# Side-chain replacements in a nanobody against a DUF1818 protein

A methionine on a helix lies at the heart of this site, among leucines, glutamates and a neighbouring strand. The target is a DUF1818 domain-containing protein from Cyanophyceae. All structures and binding effects described here come from computation, not experiment.

Target sequence: MTHDRAPQSSSSPVAPSRLVKEGEGWRLGWDPAAPVFQGLVGGSDWAFELTAAELADFCRLVQELATTMAEMEGLVMAEEQLTLEAASDRLGLEAEGFAHAYDLTLILHQGRGAEGHWCPGAVAELVRAVQGLQVFC

Starting nanobody: EVQLVESGGGLVQPGGSLRLSCVGSGRILSRSNIGWYRQAPGQEPEFLARITVTGLKVYADSVKGRFTISRDLAKSTVYLQMDYLKPEDTAVYYCNAQKPWSTDQAWGQGTQVTVSS

A model of the two together, with the target as the first chain:
Amino acid sequence: MTHDRAPQSSSSPVAPSRLVKEGEGWRLGWDPAAPVFQGLVGGSDWAFELTAAELADFCRLVQELATTMAEMEGLVMAEEQLTLEAASDRLGLEAEGFAHAYDLTLILHQGRGAEGHWCPGAVAELVRAVQGLQVFC
Amino acid sequence: EVQLVESGGGLVQPGGSLRLSCVGSGRILSRSNIGWYRQAPGQEPEFLARITVTGLKVYADSVKGRFTISRDLAKSTVYLQMDYLKPEDTAVYYCNAQKPWSTDQAWGQGTQVTVSS
């Protein structure tokens, strides 16, 4: 039986205001407390805030895109360069390169006019990070 | 057994356009990823474009911007719009259907495209 409540320091009084995953050349964030822009995507020197709906579209489309590129690896020669287009009402994605190593470009629609780009090394890690964020669903 | 039929090939001058059609029976087009390939004599088949069951489109960079894949499920047809055609586009063009997670593929018979001045 413990006589002392000394470990009161273990109780966090505030839920994290932002959850950010990051690596070389990419960032991916979720902030459920934000009033409008609950999502974040970015690279080394850029970031866009996203609405929850935009982040959901981004995560879904990135996963579909990555699955499709993985399937193409068995269907094309290793040196074949490909372009993949994916879109929703809110945003578009374009991947370009090899099935196993491609860049990714994000274009926000509906008057936002923003465009972001990830190099192939960042894309592989970003895809894994997106897969780990399924808690948004 | 073949369930895909290509059409729309023919002779066209450089700079011209053609639209190829791939008509599928049953639900093959709504349940399969559909691709276009071409093959010139003595060459390996070349991937051109693919539309997935969920509607994502993939292009070989060599034809991106000139070729556009699309699908009309009501007509059970996948199209390949080819613009700004060049003599090096001369080949037999094939459509292909492959169900997700399957190695089984269905091929059409091919349609000849000839680009000549």
């Amino acid at each position: 039986m413990t006589h002392d409540r000394a470990p009161q320091s273990s109780s966090s009084p505030v839920a994290p205001s932002r959850l950010v995953k990051e690596g070389e050349g990419w960032r991916l964030g979720w902030d459920p407390a934000a009033p409008v822009f609950q999502g974040l995507v970015g690279g080394s020197d850029w970031a866009f805030e996203l609405t929850a709906a935009e982040l959901a579209d981004f995560c879904r489309l990135v996963q579909e895109l990555a699955t499709t590129m993985a399937e193409m690896e068995g269907l094309v020669m290793a040196e074949e360069q490909l372009t993949l287009e994916a879109a929703s009402d809110r945003l578009g994605l374009e991947a370009e390169g090899f099935a196993h190593a491609y860049d990714l470009t994000l274009i926000l629609h509906q008057g936002r006019g923003a465009e972001g780009h990830w190099c192939p090394g960042a894309v592989a890690e970003l895809v894994r990070a997106v897969q780990g964020l399924q808690v948004f669903c | 057994e073949v369930q895909l039929v290509e059409s729309g090939g023919g002779l066209v001058q450089p700079g011209g356009s053609l639209r190829l059609s791939c008509v599928g029976s049953g639900r093959i087009l709504s349940r399969s990823n559909i691709g276009w390939y071409r093959q010139a004599p003595g060459q390996e088949p070349e991937f051109l474009a693919r539309i997935t069951v969920t509607g994502l489109k993939v292009y070989a960079d060599s034809v991106k911007g000139r070729f556009t894949i699309s699908r009309d499920l009501a007509k059970s047809t996948v199209y390949l719009q080819m613009d700004y055609l060049k003599p090096e586009d001369t080949a037999v063009y094939y459509c292909n259907a492959q169900k997700p997670w399957s190695t089984d593929q269905a091929w059409g018979q091919g349609t000849q495209v000839t680009v000549s001045s």

Numbering is sequential along each chain. Binder F47, R50 and V58 surround target M72, while binder L56 rests against target E64, L65, L84 and A86. Binder K57, Y59 and D61 form backbone hydrogen bonds with target E85, T83 and Q81, respectively. Each mutant is made from and compared with the template, the best design so far. Replacements are always in the binder.

## 1. Position 54

With T to D at position 54 in CDR2, the mutant ranks lower. T54 only grazes target E64. Aspartate would bring like charges together, but the mutant cannot be placed reliably, so the cause remains open.

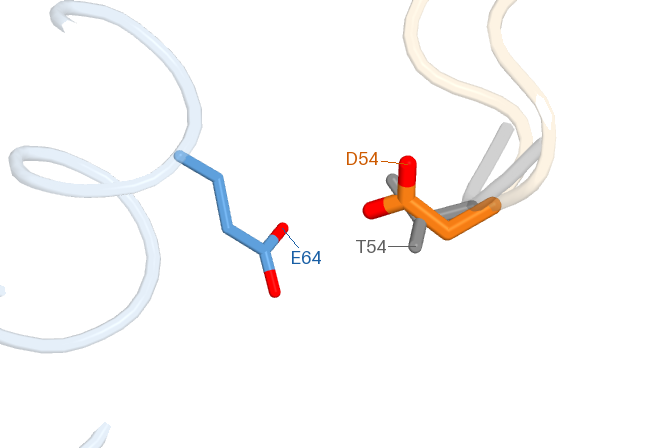
T to D at position 54 near target E64, overlaid on the template pose, with the old side chain gray, the new one orange and target residues blue. Only one of the repeated predictions is pictured each time, with dashes for its possible hydrogen bonds; a bond that most other predictions lack is treated as absent in the text.

## 2. Position 32

S to N at position 32 in CDR1 sends computed binding sharply down. S32 has no persistent target contact and the mutant's pose is uncertain, so contacts do not explain the loss.

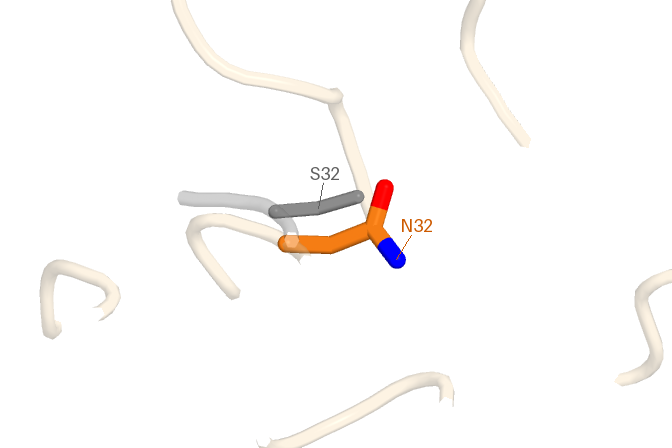
S to N at position 32, with no target residue close enough to draw.

## 3. Positions 53 and 54

V to T at position 53 and T to G at position 54 come out far behind in the prediction. Neither original residue contributes much contact, and no dependable pose emerges. Added polarity and flexibility may unsettle CDR2.

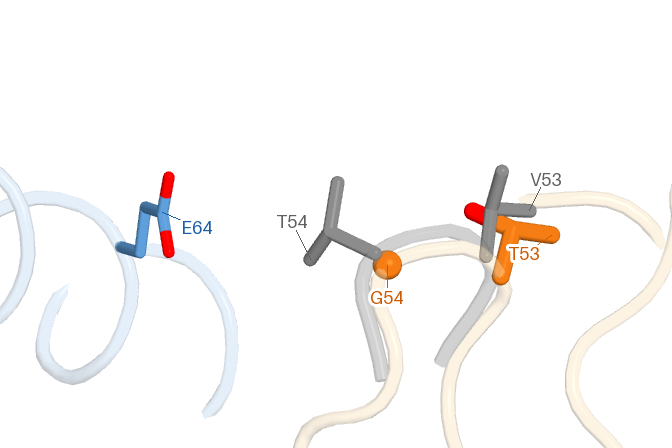
V to T at position 53 and T to G at position 54, with target E64.

## 4. Positions 54 and 56

T to G at position 54 with L to F at position 56 is expected to give a much weaker binder. The docking becomes uncertain. A rigid ring may not fit where L56 nestles among target L65, L84 and A86, although the glycine could also be responsible.

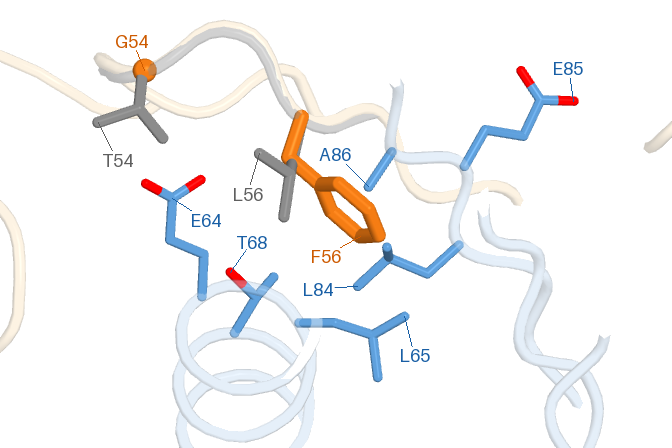
T to G at position 54 and L to F at position 56 on the template pose, with target E64, L65, L84 and A86.

## 5. Positions 54 and 56

Combining T to I at position 54 and L to A at position 56 is far inferior by the score, and leaves the pose unresolved. Alanine would give up most of leucine's hydrophobic surface, but its effect is not separable from that of isoleucine.

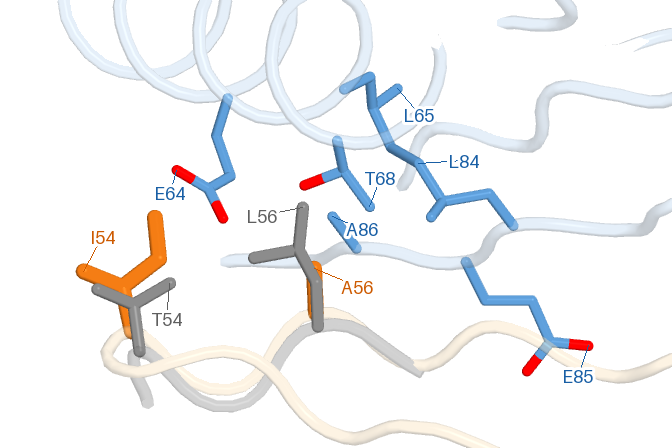
T to I at position 54 and L to A at position 56, with target E64, L65, L84 and A86.

## 6. Position 52

T to I at position 52 in CDR2 ranks far lower. T52 brushes target T68, whereas the mutant finds no convincing placement. The position may need a small side chain or a hydroxyl.

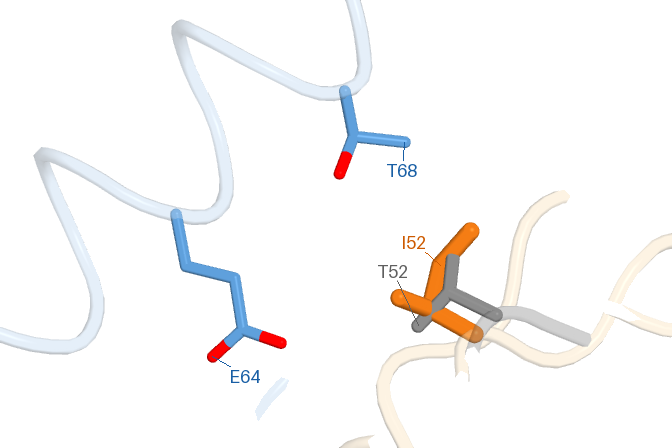
T to I at position 52, with target E64 and T68.

## 7. Positions 50 and 57

Computed binding drops steeply with R to W at position 50 and K to G at position 57, both in CDR2. R50 lies against target M72 and L75, and K57 pairs with the E85 backbone. The new pose is unreliable; a bulky indole or a loosened strand could each be the cause.

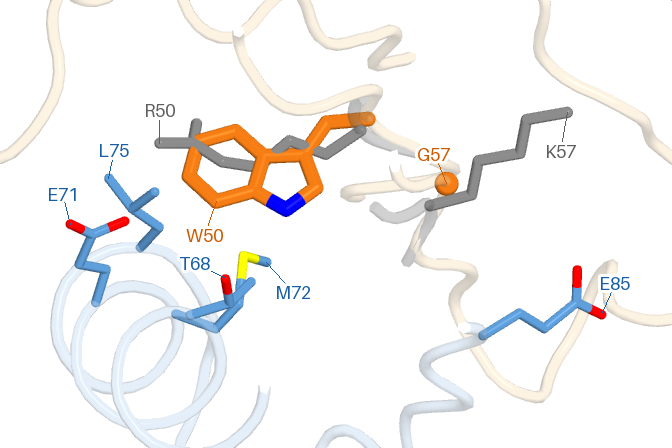
R to W at position 50 and K to G at position 57 on the template pose, with target M72, L75 and E85.

## 8. Positions 56 and 98

L to Y at position 56 with Q to Y at position 98 in CDR3 comes out behind in the prediction. The nanobody docks differently: Y56 meets target V36 and F37, and position 98 loses its faint contact with L75. The original site may not accommodate one or both rings.

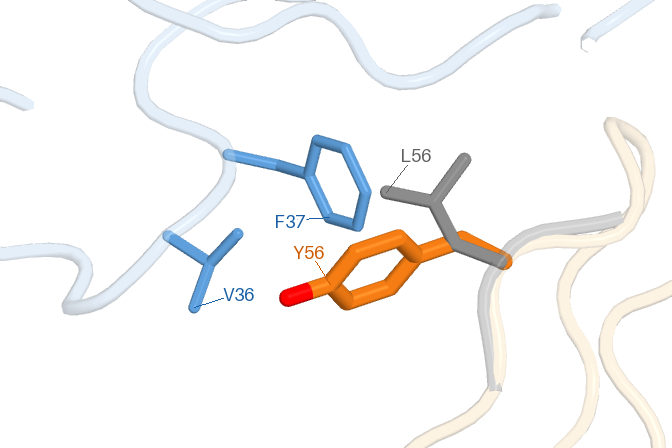
L to Y at position 56, with the old binder laid onto the new pose beside target V36 and F37.

## 9. Positions 58 and 59

V to L at position 58 and Y to H at position 59, both in CDR2, rank much lower. V58 sits against target M72, L82 and L84, while Y59 bonds to the T83 backbone and leans on E85. The mutant has no trustworthy pose, suggesting that shape matters along this strand.

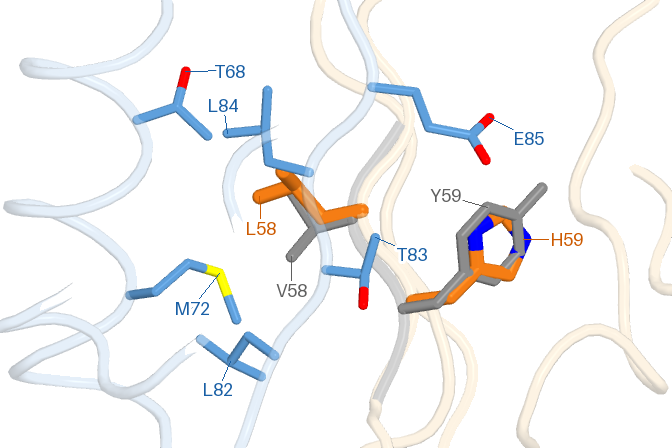
V to L at position 58 and Y to H at position 59 on the template pose, with target M72, L82, T83, L84 and E85.

## 10. Positions 54 and 98

With T to K at position 54 and Q to M at position 98, the mutant is expected to be a much stronger binder and becomes the template. Both marginal contacts fill out: K54 rests on target E64, without a salt bridge, and M98 on target L75. Binder T52 also settles against T68 and binder D61 against L82, while binder R50 leaves L75. Methionine's flexible, nonpolar chain plausibly suits leucine, though neither replacement is tested alone.

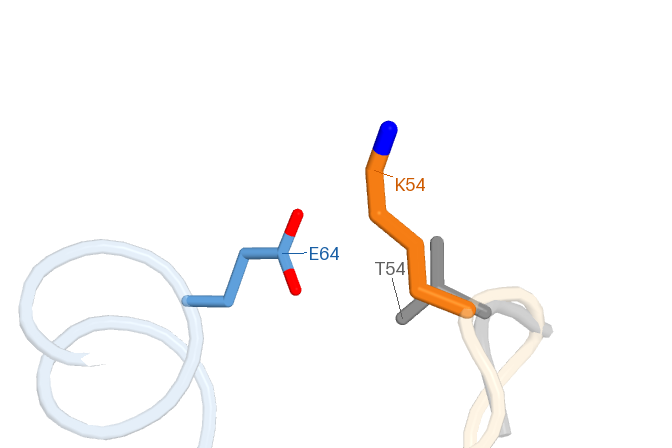
T to K at position 54, with target E64.

## 11. Position 31

R to E at position 31 in CDR1 raises computed binding, and the replacement is carried forward. Neither residue steadily touches the target, so contacts offer no explanation.

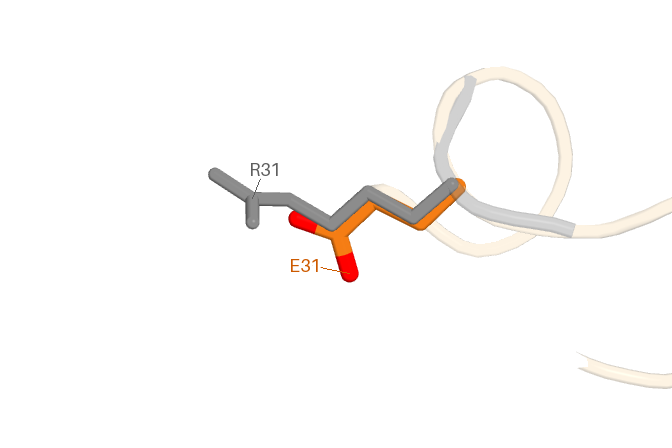
R to E at position 31, with no target residue near enough to show.

## 12. Positions 58 and 59

The mutant with V to I at position 58 and Y to D at position 59 is greatly inferior by the score. Its pose is too uncertain to show the former hydrophobic contacts or strand pairing. Isoleucine may crowd target M72, L82 and L84, or aspartate may pair poorly as a strand residue.

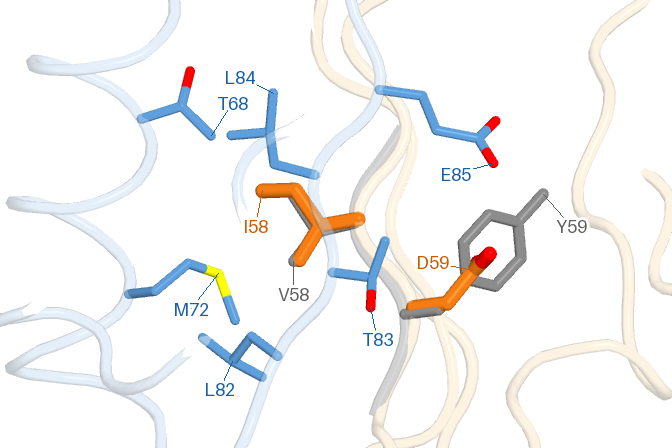
V to I at position 58 and Y to D at position 59 on the template pose, with target M72, L82, T83 and L84.

## 13. Positions 54 and 101

K to D at position 54 with W to G at position 101 in CDR3 comes out ahead in the prediction and becomes the template. D54 keeps the contact with target E64 despite their like charges. W101 lay against target T67, whereas G101 only skims E71. Binder R50 leaves M72 and now has a salt bridge with E71, and binder D61 no longer sits close to the like-charged E96.

Removing the indole may let the interface settle, but the replacements are not separated. Aspartate at 54, unfavorable in the first mutant, is tolerated in this background.

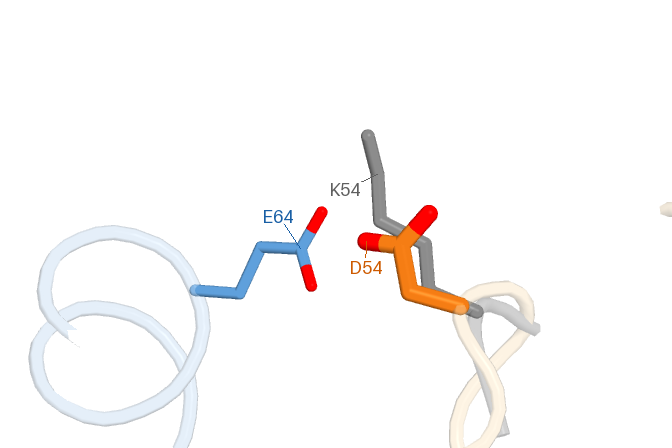
K to D at position 54, with target E64.

## 14. Positions 33 and 54

N to R at position 33 in CDR1 and D to A at position 54 together rank far lower. R33 turns a slight contact with target E71 into a salt bridge, while A54 scarcely reaches E64. Binder R50 returns to M72, and binder D61 again approaches E96. Lost contact at 54 or crowding of arginines near E71 may outweigh the new bridge.

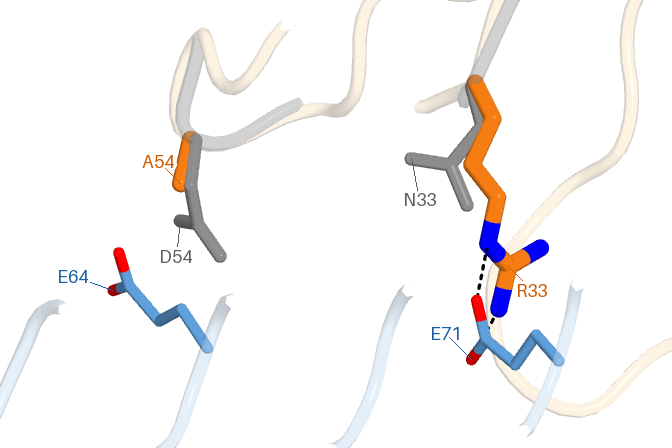
N to R at position 33 and D to A at position 54, with target E64 and E71.

## 15. Position 50

R to N at position 50 leaves computed binding about level, so the template stays. The salt bridge to target E71 disappears, and N50 makes no lasting contact. Binder Y59 regains E85, and binder D61 bonds to the T83 backbone but nears E96. The bridge appears dispensable.

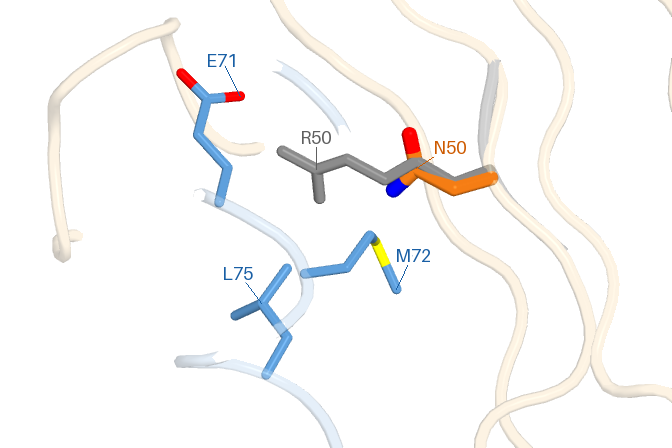
R to N at position 50, with target E71, M72 and L75.

## 16. Positions 54 and 57

With D to N at position 54 and K to L at position 57, the mutant ranks about the same and is not adopted. N54 touches target E64 without the like charge, and L57 retains the backbone bond to E85. Binder D61 again bonds to the T83 backbone and nears E96. Neutralizing position 54 brings no evident benefit in this pair.

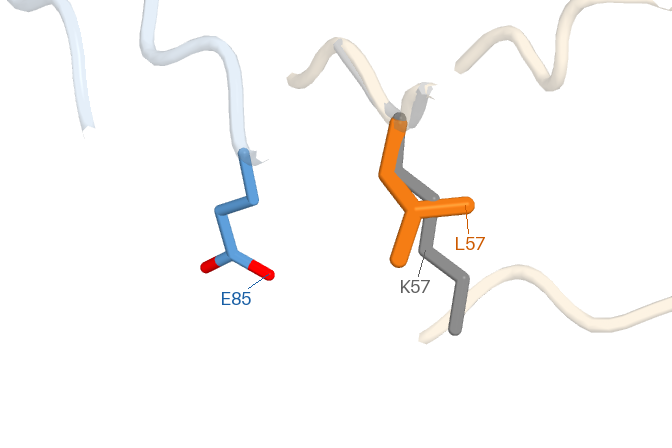
K to L at position 57, with target E85.

## 17. Position 57

K to Y at position 57 ties with the template in the prediction and is not kept. The backbone bond to target E85 persists, and binder D61 gains one to the T83 backbone. A main-chain interaction plausibly accepts varied side chains.

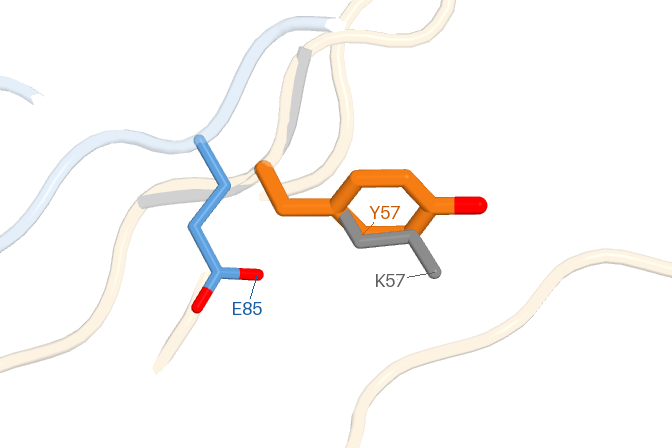
K to Y at position 57, with target E85.

## The best design and what the target favors

Mutant 13 is the best overall, with a confidently modelled interface and far stronger predicted binding than the start. It carries R to E at position 31, T to D at position 54, Q to M at position 98 and W to G at position 101.

Final nanobody: EVQLVESGGGLVQPGGSLRLSCVGSGRILSESNIGWYRQAPGQEPEFLARITVDGLKVYADSVKGRFTISRDLAKSTVYLQMDYLKPEDTAVYYCNAMKPGSTDQAWGQGTQVTVSS

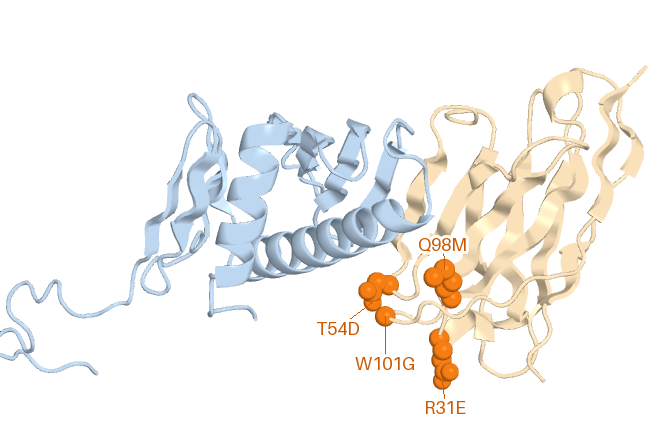
The final complex, with the target pale blue, the binder pale orange and side chains that differ from the start as orange spheres.

The predictions favor a hydrophobic core of binder F47, L56 and V58 over target L65, M72, V76, L82, L84 and A86, with M98 covering L75. Beside it, binder positions 57, 59 and 61 pair through the backbone with target E85, T83 and Q81. Position 57 accepts lysine, leucine or tyrosine.

At the edge, the predictions favor threonine at binder position 52 and a polar side chain at 54 that reaches target E64, with no consistent charge preference. Glutamate at 31 and glycine at 101 belong to the best combination, while salt bridges to target E71 show no clear benefit.

They disfavor asparagine at binder position 32 and isoleucine at 52. Replacing L56, V58 or Y59, or introducing tryptophan at 50, arginine at 33 or glycine at 54 or 57, is also best avoided, although that evidence comes only from paired replacements.